# Reading mutations in a minibinder against a DUF1653 protein

The target is a DUF1653 domain-containing protein from the Patescibacteria group.

Target sequence, possibly a single domain of the protein: MSETINEAVSVDLLSNHIKRTATPWLLHWRGRKYRIAKVGLHHTYREGRVLIHIFSVTDGVTFFRLRFDTETLGWKLMEVEEGA

Starting binder sequence: MPEPGFKYYIAPLPEGMEEADDNDLPWLEVEDILVMQMLILFHNKLSSDGLTQEEAKEDLKKEFGSEEALEKMVAILEKVAPNGEVVVLKVVQQ

Predicted complex (target, then binder):
Amino acid sequence: MSETINEAVSVDLLSNHIKRTATPWLLHWRGRKYRIAKVGLHHTYREGRVLIHIFSVTDGVTFFRLRFDTETLGWKLMEVEEGA
Amino acid sequence: MPEPGFKYYIAPLPEGMEEADDNDLPWLEVEDILVMQMLILFHNKLSSDGLTQEEAKEDLKKEFGSEEALEKMVAILEKVAPNGEVVVLKVVQQ
């Protein structure tokens, strides 16, 4: 079902300056590459002065909750829910 | 001195290349964390804060106190996406 973790990952972020969008494209986790098909929820909040982004995304099979720290530029996988 | 354990990259994703292997993209390393932070925050200012490109650049210059870093950011965007192409921003933790 759903699993809460806190694991460092790599995420490729697509940016379109003209359309003013920024979305996760590829998630690299545990040696596997997941192509993000849909971003369901995106919100931000602050921890002190640091802006944090939360992305809830899916590759069509698995749900992922990603946390992006704009100070360290690090990505963390916070939650995984398998569709099977 | 770069942050230990992090590497930063940018590449264009030209139209029709959405199915390409990301390993085949012409990744350019961004060696300066300040420049990479500006690239990321530039996107946030455009998307979330609704600023124009010029407003975002002025904000970044003021926030970072570095015209040099801003000029590097602009030069990188002009080199990588001169026509406003989609770009990919990648942070690799070692």

All structures and binding effects described here are predicted by computation rather than measured in a laboratory.

## 1. L13V+W27N

Both mutations lie in binder loops, where L13 rests against target L14 and W25, and W27 grazes target D12. With this pair, the binder is predicted to bind much like its parent, the starting design, which stays in place.

V13 reaches only target L14, and N27 has no lasting contact. Neither lost contact seems essential, though backbone hydrogen bonds also shift elsewhere.

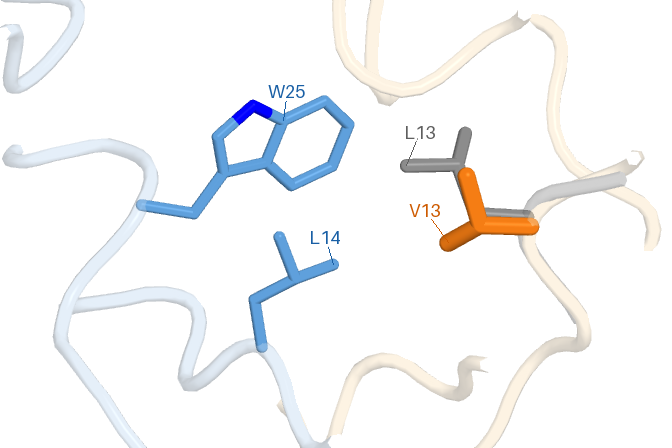
L13V beside target L14 and W25, with the old side chain gray, the new one orange and target residues blue. Only one of the repeated predictions is pictured each time, with dashes for its possible hydrogen bonds; only those that persist from model to model count as bonds in the text.

## 2. E85D

Binder loop residue E85 only brushes target S15. Following E85D, the modelled complex shows essentially unchanged binding, and the parent stays. Aspartate keeps the charge and the marginal contact, so there is probably little for the target to distinguish.

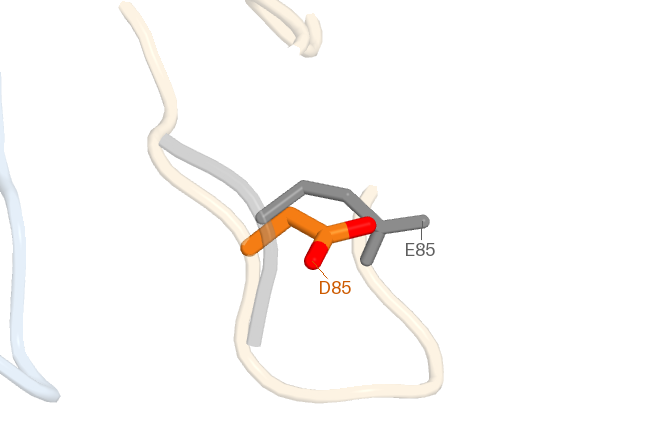
E85D, with no target residue near enough to draw.

## 3. V88H+Q93V

In the binder's second strand, V88 sits against target D12, L14 and W25, while Q93 hardly reaches target A8. Taken together, the mutations appear to disfavor predicted binding strongly, and are dropped.

The model cannot place this variant reliably, leaving no contacts to interpret. A larger, polar histidine may fit poorly in valine's largely hydrophobic site, but its effect cannot be separated from that of Q93V.

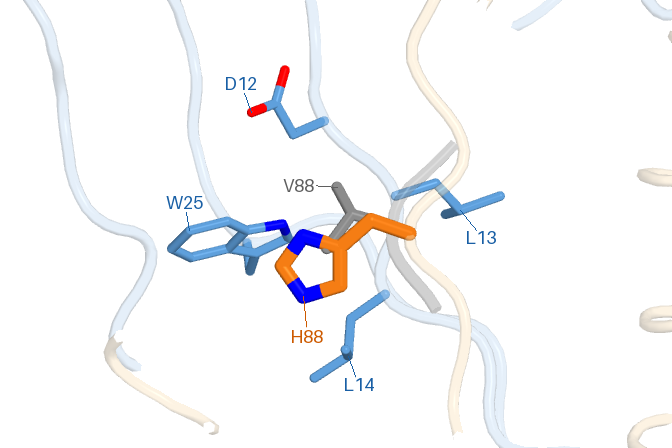
V88H among target D12, L13, L14 and W25.

## 4. L13V

Binder L13, which touches target L14 and W25, now changes alone. After L13V, the binder is expected to hold on about as tightly as the parent, which is retained. The shorter valine again loses target W25, supporting the idea that this particular contact is dispensable.

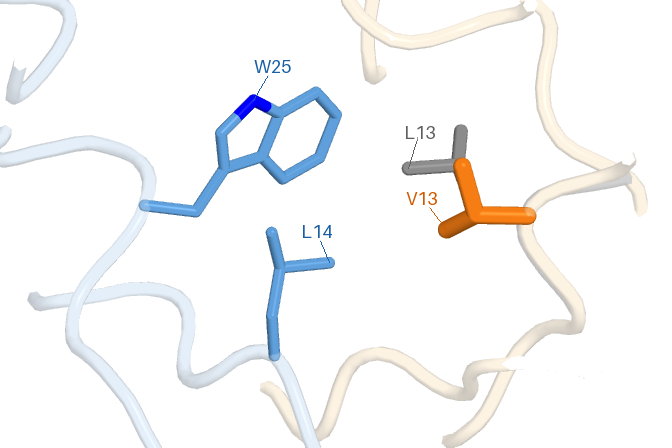
L13V with target L14 and W25.

## 5. V86S

Binder V86, in the loop just before the second strand, lies against target L14 and N16. Relative to the parent, predicted binding improves greatly with V86S, and this variant becomes the parent.

Serine still touches target L14 and adds a hydrogen bond to target N16. Its hydroxyl plausibly suits that polar neighbour better than valine's methyl groups do. The interface also adjusts elsewhere: binder I40 gains contact with target L13, binder V88 leaves target L14, and binder H43 and N44 lose hydrogen bonds. The new bond may therefore be only part of the explanation.

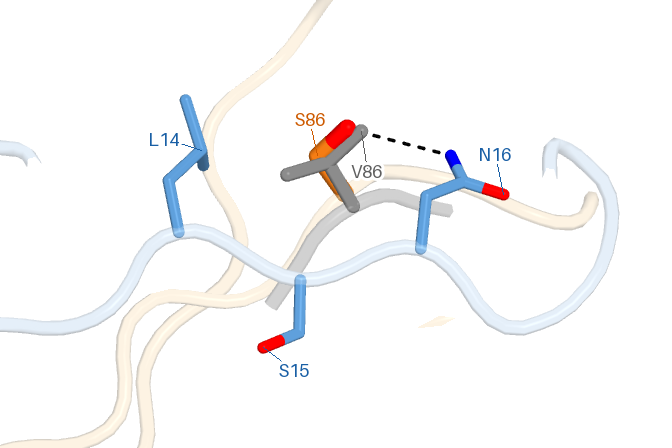
V86S beside target L14, S15 and N16.

## 6. S47Y

In the parent, S47 on the binder's first helix touches target T21. Frankly, the S47Y mutant looks like a step backward in the prediction, and it is set aside.

Tyrosine reaches both target R20 and T21, while binder I40 loses target L13. The ring may nudge the helix out of its preferred position. Touching more of the target does not guarantee a better fit.

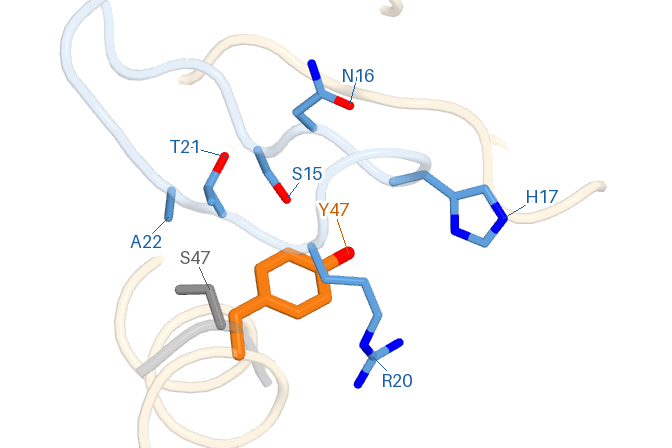
S47Y near target S15, N16, H17, R20, T21 and A22.

## 7. V87H

Binder V87, in the second strand, pairs backbone to backbone with target S15 and rests against it. With V87H, the binder is predicted to bind about as well as the parent, so valine stays.

Histidine preserves the pairing, adds hydrogen bonds to target S15 and touches target H17, while contacts from the binder's first helix rearrange. The new bonds may only repay the cost of taking polar groups out of water.

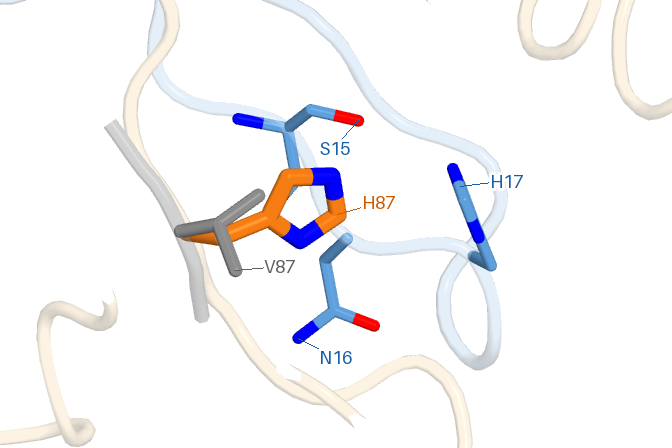
V87H alongside target S15, N16 and H17.

## 8. D22Y

Binder loop residue D22 touches target W25 and L26 and forms a salt bridge with target K33, but sits near the like-charged target D12. Following D22Y, computed binding is about unchanged, and the parent is kept.

Tyrosine hydrogen-bonds to target D12 and lies against target W25, L26 and H28. Relief of repulsion and broader contact may offset the loss of the salt bridge and of nearby backbone hydrogen bonds.

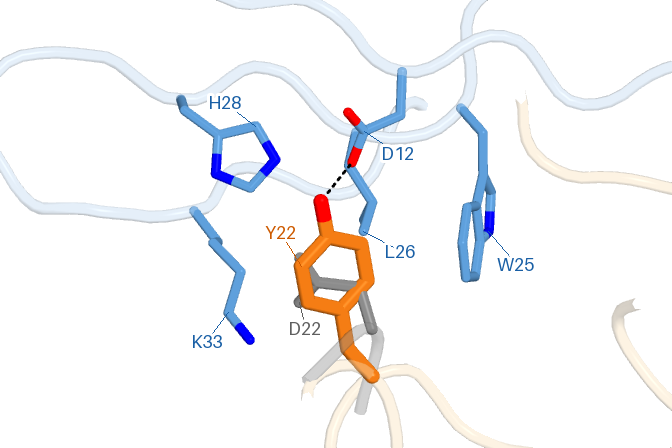
D22Y with target D12, W25, L26, H28 and K33.

## 9. V87F

This variant returns to binder V87, the strand partner of target S15. Taken on its own, V87F appears to disfavor binding strongly in the model, and it is discarded.

Phenylalanine keeps the same local contacts, but binder G84 loses its backbone hydrogen bond to target N16, and binder S47 leaves target T21. Since histidine is tolerated, a ring alone is unlikely to be the problem. This larger, nonpolar ring may disturb its neighbours without offering hydrogen bonds in return.

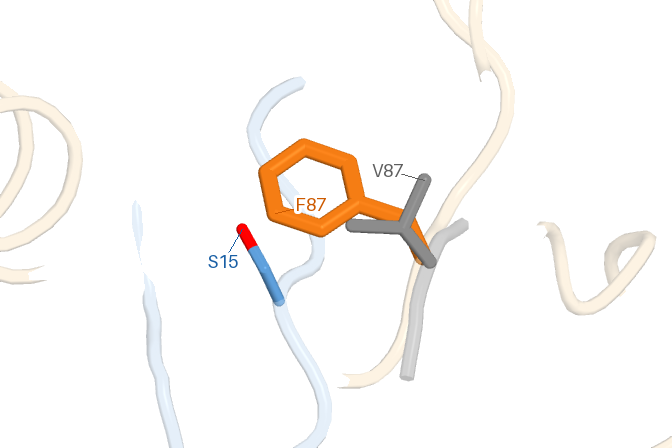
V87F next to target S15.

## 10. L13I+Q37F

Binder L13 contacts target L14 and W25. Q37, on the binder's first helix, hydrogen-bonds to the backbone of target E71 and touches target L73. After L13I+Q37F, the binder is predicted to hold on far more loosely than the parent, which stays.

I13 keeps leucine's contacts, while F37 touches target L73 but cannot make the hydrogen bond. The salt bridge from binder E19 to target R35 also disappears. These polar losses are plausible causes, although neither mutation is tested alone.

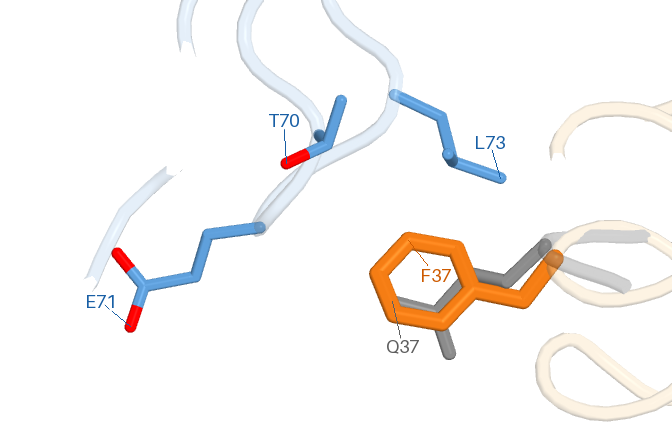
Q37F near target T70, E71 and L73.

## 11. Q37M+V88M

Binder Q37, bonded to the backbone of target E71, now changes together with binder V88, which touches target D12 and W25. Relative to the parent, predicted binding deteriorates sharply, and neither mutation is kept.

M37 retains target L73 without the hydrogen bond. M88 adds target L14, but binder residues E18 to A20 lose polar links to target W25 and R35. Both variants that replace Q37 fare badly, suggesting that its amide matters, though crowding by M88 could also contribute here.

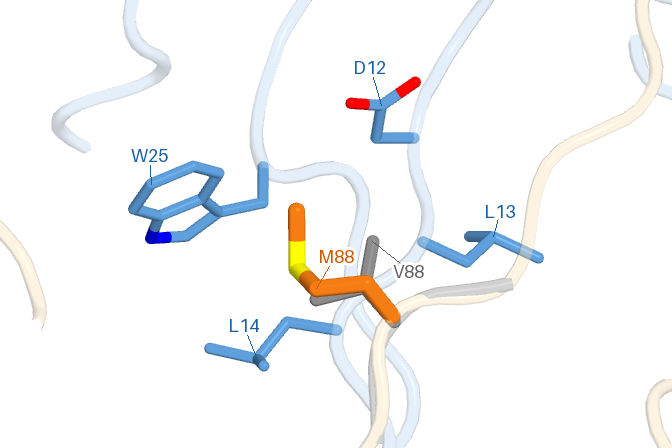
V88M among target D12, L13, L14 and W25.

## 12. D22S+K90R

Both binder residues form salt bridges: D22 with target K33, and K90, in the second strand, with target D12. In the prediction, the D22S+K90R mutant looks like a wash, and the parent remains.

Arginine preserves the bridge to target D12, while serine touches only target W25. As with D22Y, removing the negative charge takes away both an attraction and a repulsion, which may roughly cancel.

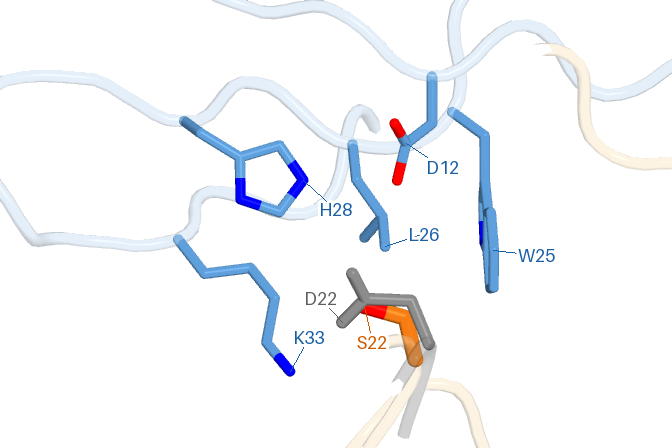
D22S with target D12, W25, L26, H28 and K33.

## 13. V91L

V91, in the binder's second strand, makes a backbone hydrogen bond to target S10 and leans on target L73. With V91L, the binder is predicted to bind more loosely, so the mutation is left behind.

Leucine keeps both contacts, and these alone do not explain the result. Its extra reach may shift the strand, consistent with the loss of the neighbouring salt bridge between binder K90 and target D12.

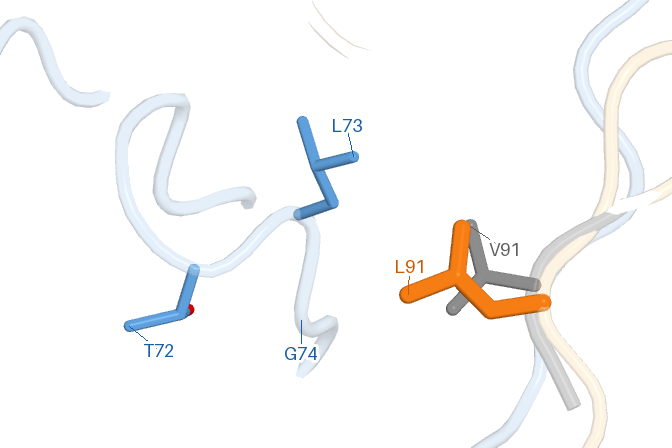
V91L beside target T72, L73 and G74.

## 14. N44Q+V91P

N44, on the binder's first helix, touches target H53, while binder V91 contacts target S10 and L73. Following N44Q+V91P, the complex shows about the same computed binding, and the parent stands.

Q44 stays against target H53. Proline, which has no backbone NH, gives up the bond to target S10 and rests on target V11 instead. That bond seems replaceable, unless N44Q or a new hydrogen bond from binder Q53 to target H17 masks its loss.

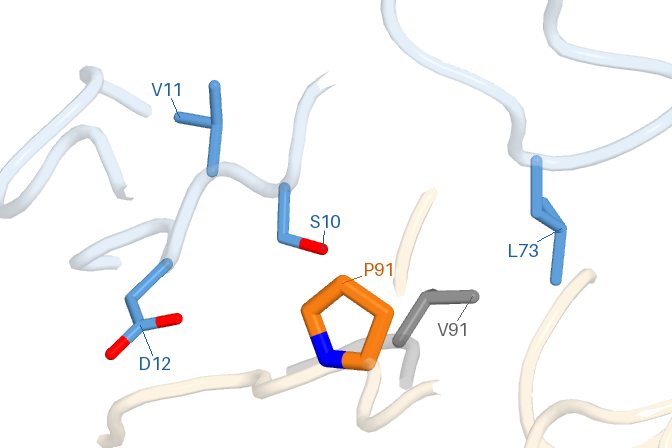
V91P near target S10, V11, D12 and L73.

## 15. F6Q+N44L

F6, in the binder's first strand, has no persistent target contact, and binder N44 lies against target H53. Taken as a pair, the mutations appear to favor predicted binding, and this variant becomes the parent.

Q6 hydrogen-bonds to the backbone of target T72, and L44 contacts target H53 and F68. Binder Q37 loses its bond to target E71 but is bonded to the backbone of target T70. Glutamine plausibly suits the target loop's available backbone groups, and leucine the aromatic patch. Either or both could account for the gain.

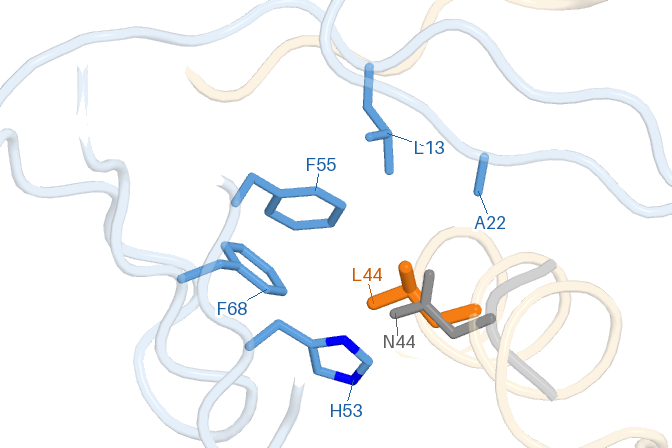
N44L among target L13, A22, H53, F55 and F68.

## 16. L41K+L44W

On the binder's first helix, L41 touches target T70, and L44 touches target H53 and F68. After L41K+L44W, the binder is expected to hold on more loosely than the parent, so both leucines stay.

K41 still meets target T70. W44 spreads over target L13, A22, H42, H53 and F55 but leaves F68. Binder Q37 loses its hydrogen bond to target T70, and binder K90 its salt bridge. Tryptophan may be too bulky, although the new charge at binder position 41 could share the blame.

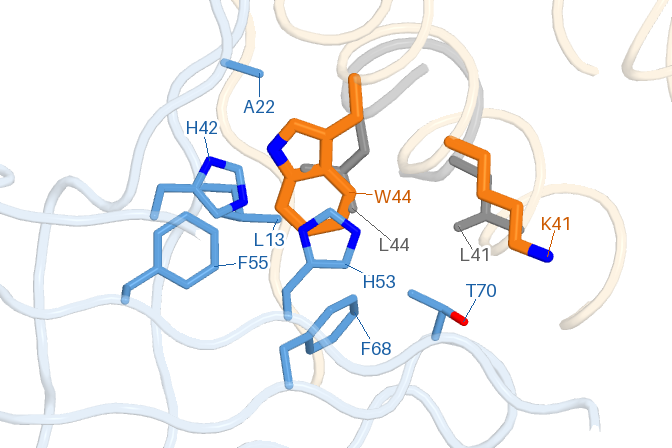
L41K+L44W with target L13, A22, H42, H53, F55, F68 and T70.

## What this target wants from a binder

The best design carries F6Q+N44L+V86S. It has a confidently modelled interface and is predicted to bind far better than the start.

Final sequence: MPEPGQKYYIAPLPEGMEEADDNDLPWLEVEDILVMQMLILFHLKLSSDGLTQEEAKEDLKKEFGSEEALEKMVAILEKVAPNGESVVLKVVQQ

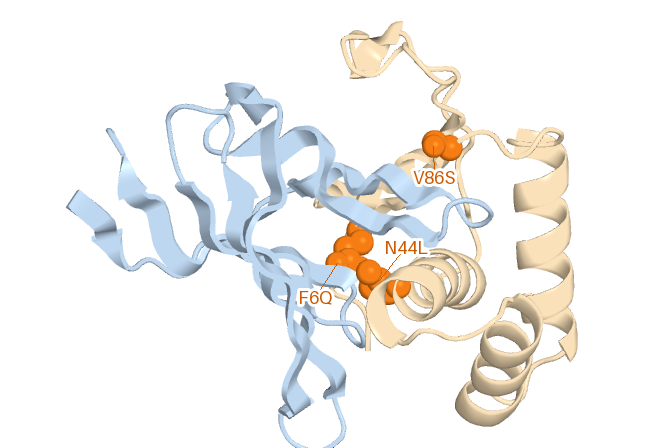
The whole final complex, with the target pale blue, the binder pale orange and side chains that differ from the start as orange spheres.

The predictions favor a binder strand paired with the target's, with binder V87 and L89 bonded to the backbones of target S15 and L13. Just before that strand, a small polar serine at position 86, facing target N16, gives the clearest gain. Along it, they support compact valines at 87, 88 and 91, and lysine or arginine at 90 opposite target D12.

On the binder's first helix, they favor medium-sized hydrophobic residues at 40 and 44 against target F68. Glutamines at binder positions 37 and 6 bond to the backbone of the target's T70–T72 loop, though the evidence for 6, 37 and 44 comes from paired mutations. Binder loop positions 13, 22 and 85 appear more forgiving.

The predictions argue against tyrosine at binder position 47, phenylalanine at 87 and leucine at 91. Less certainly, they disfavor nonpolar residues at 37, larger ones at 88, and tryptophan at 44 combined with lysine at 41. Across these variants, matching the local polarity and available space serves predicted binding better than adding bulk.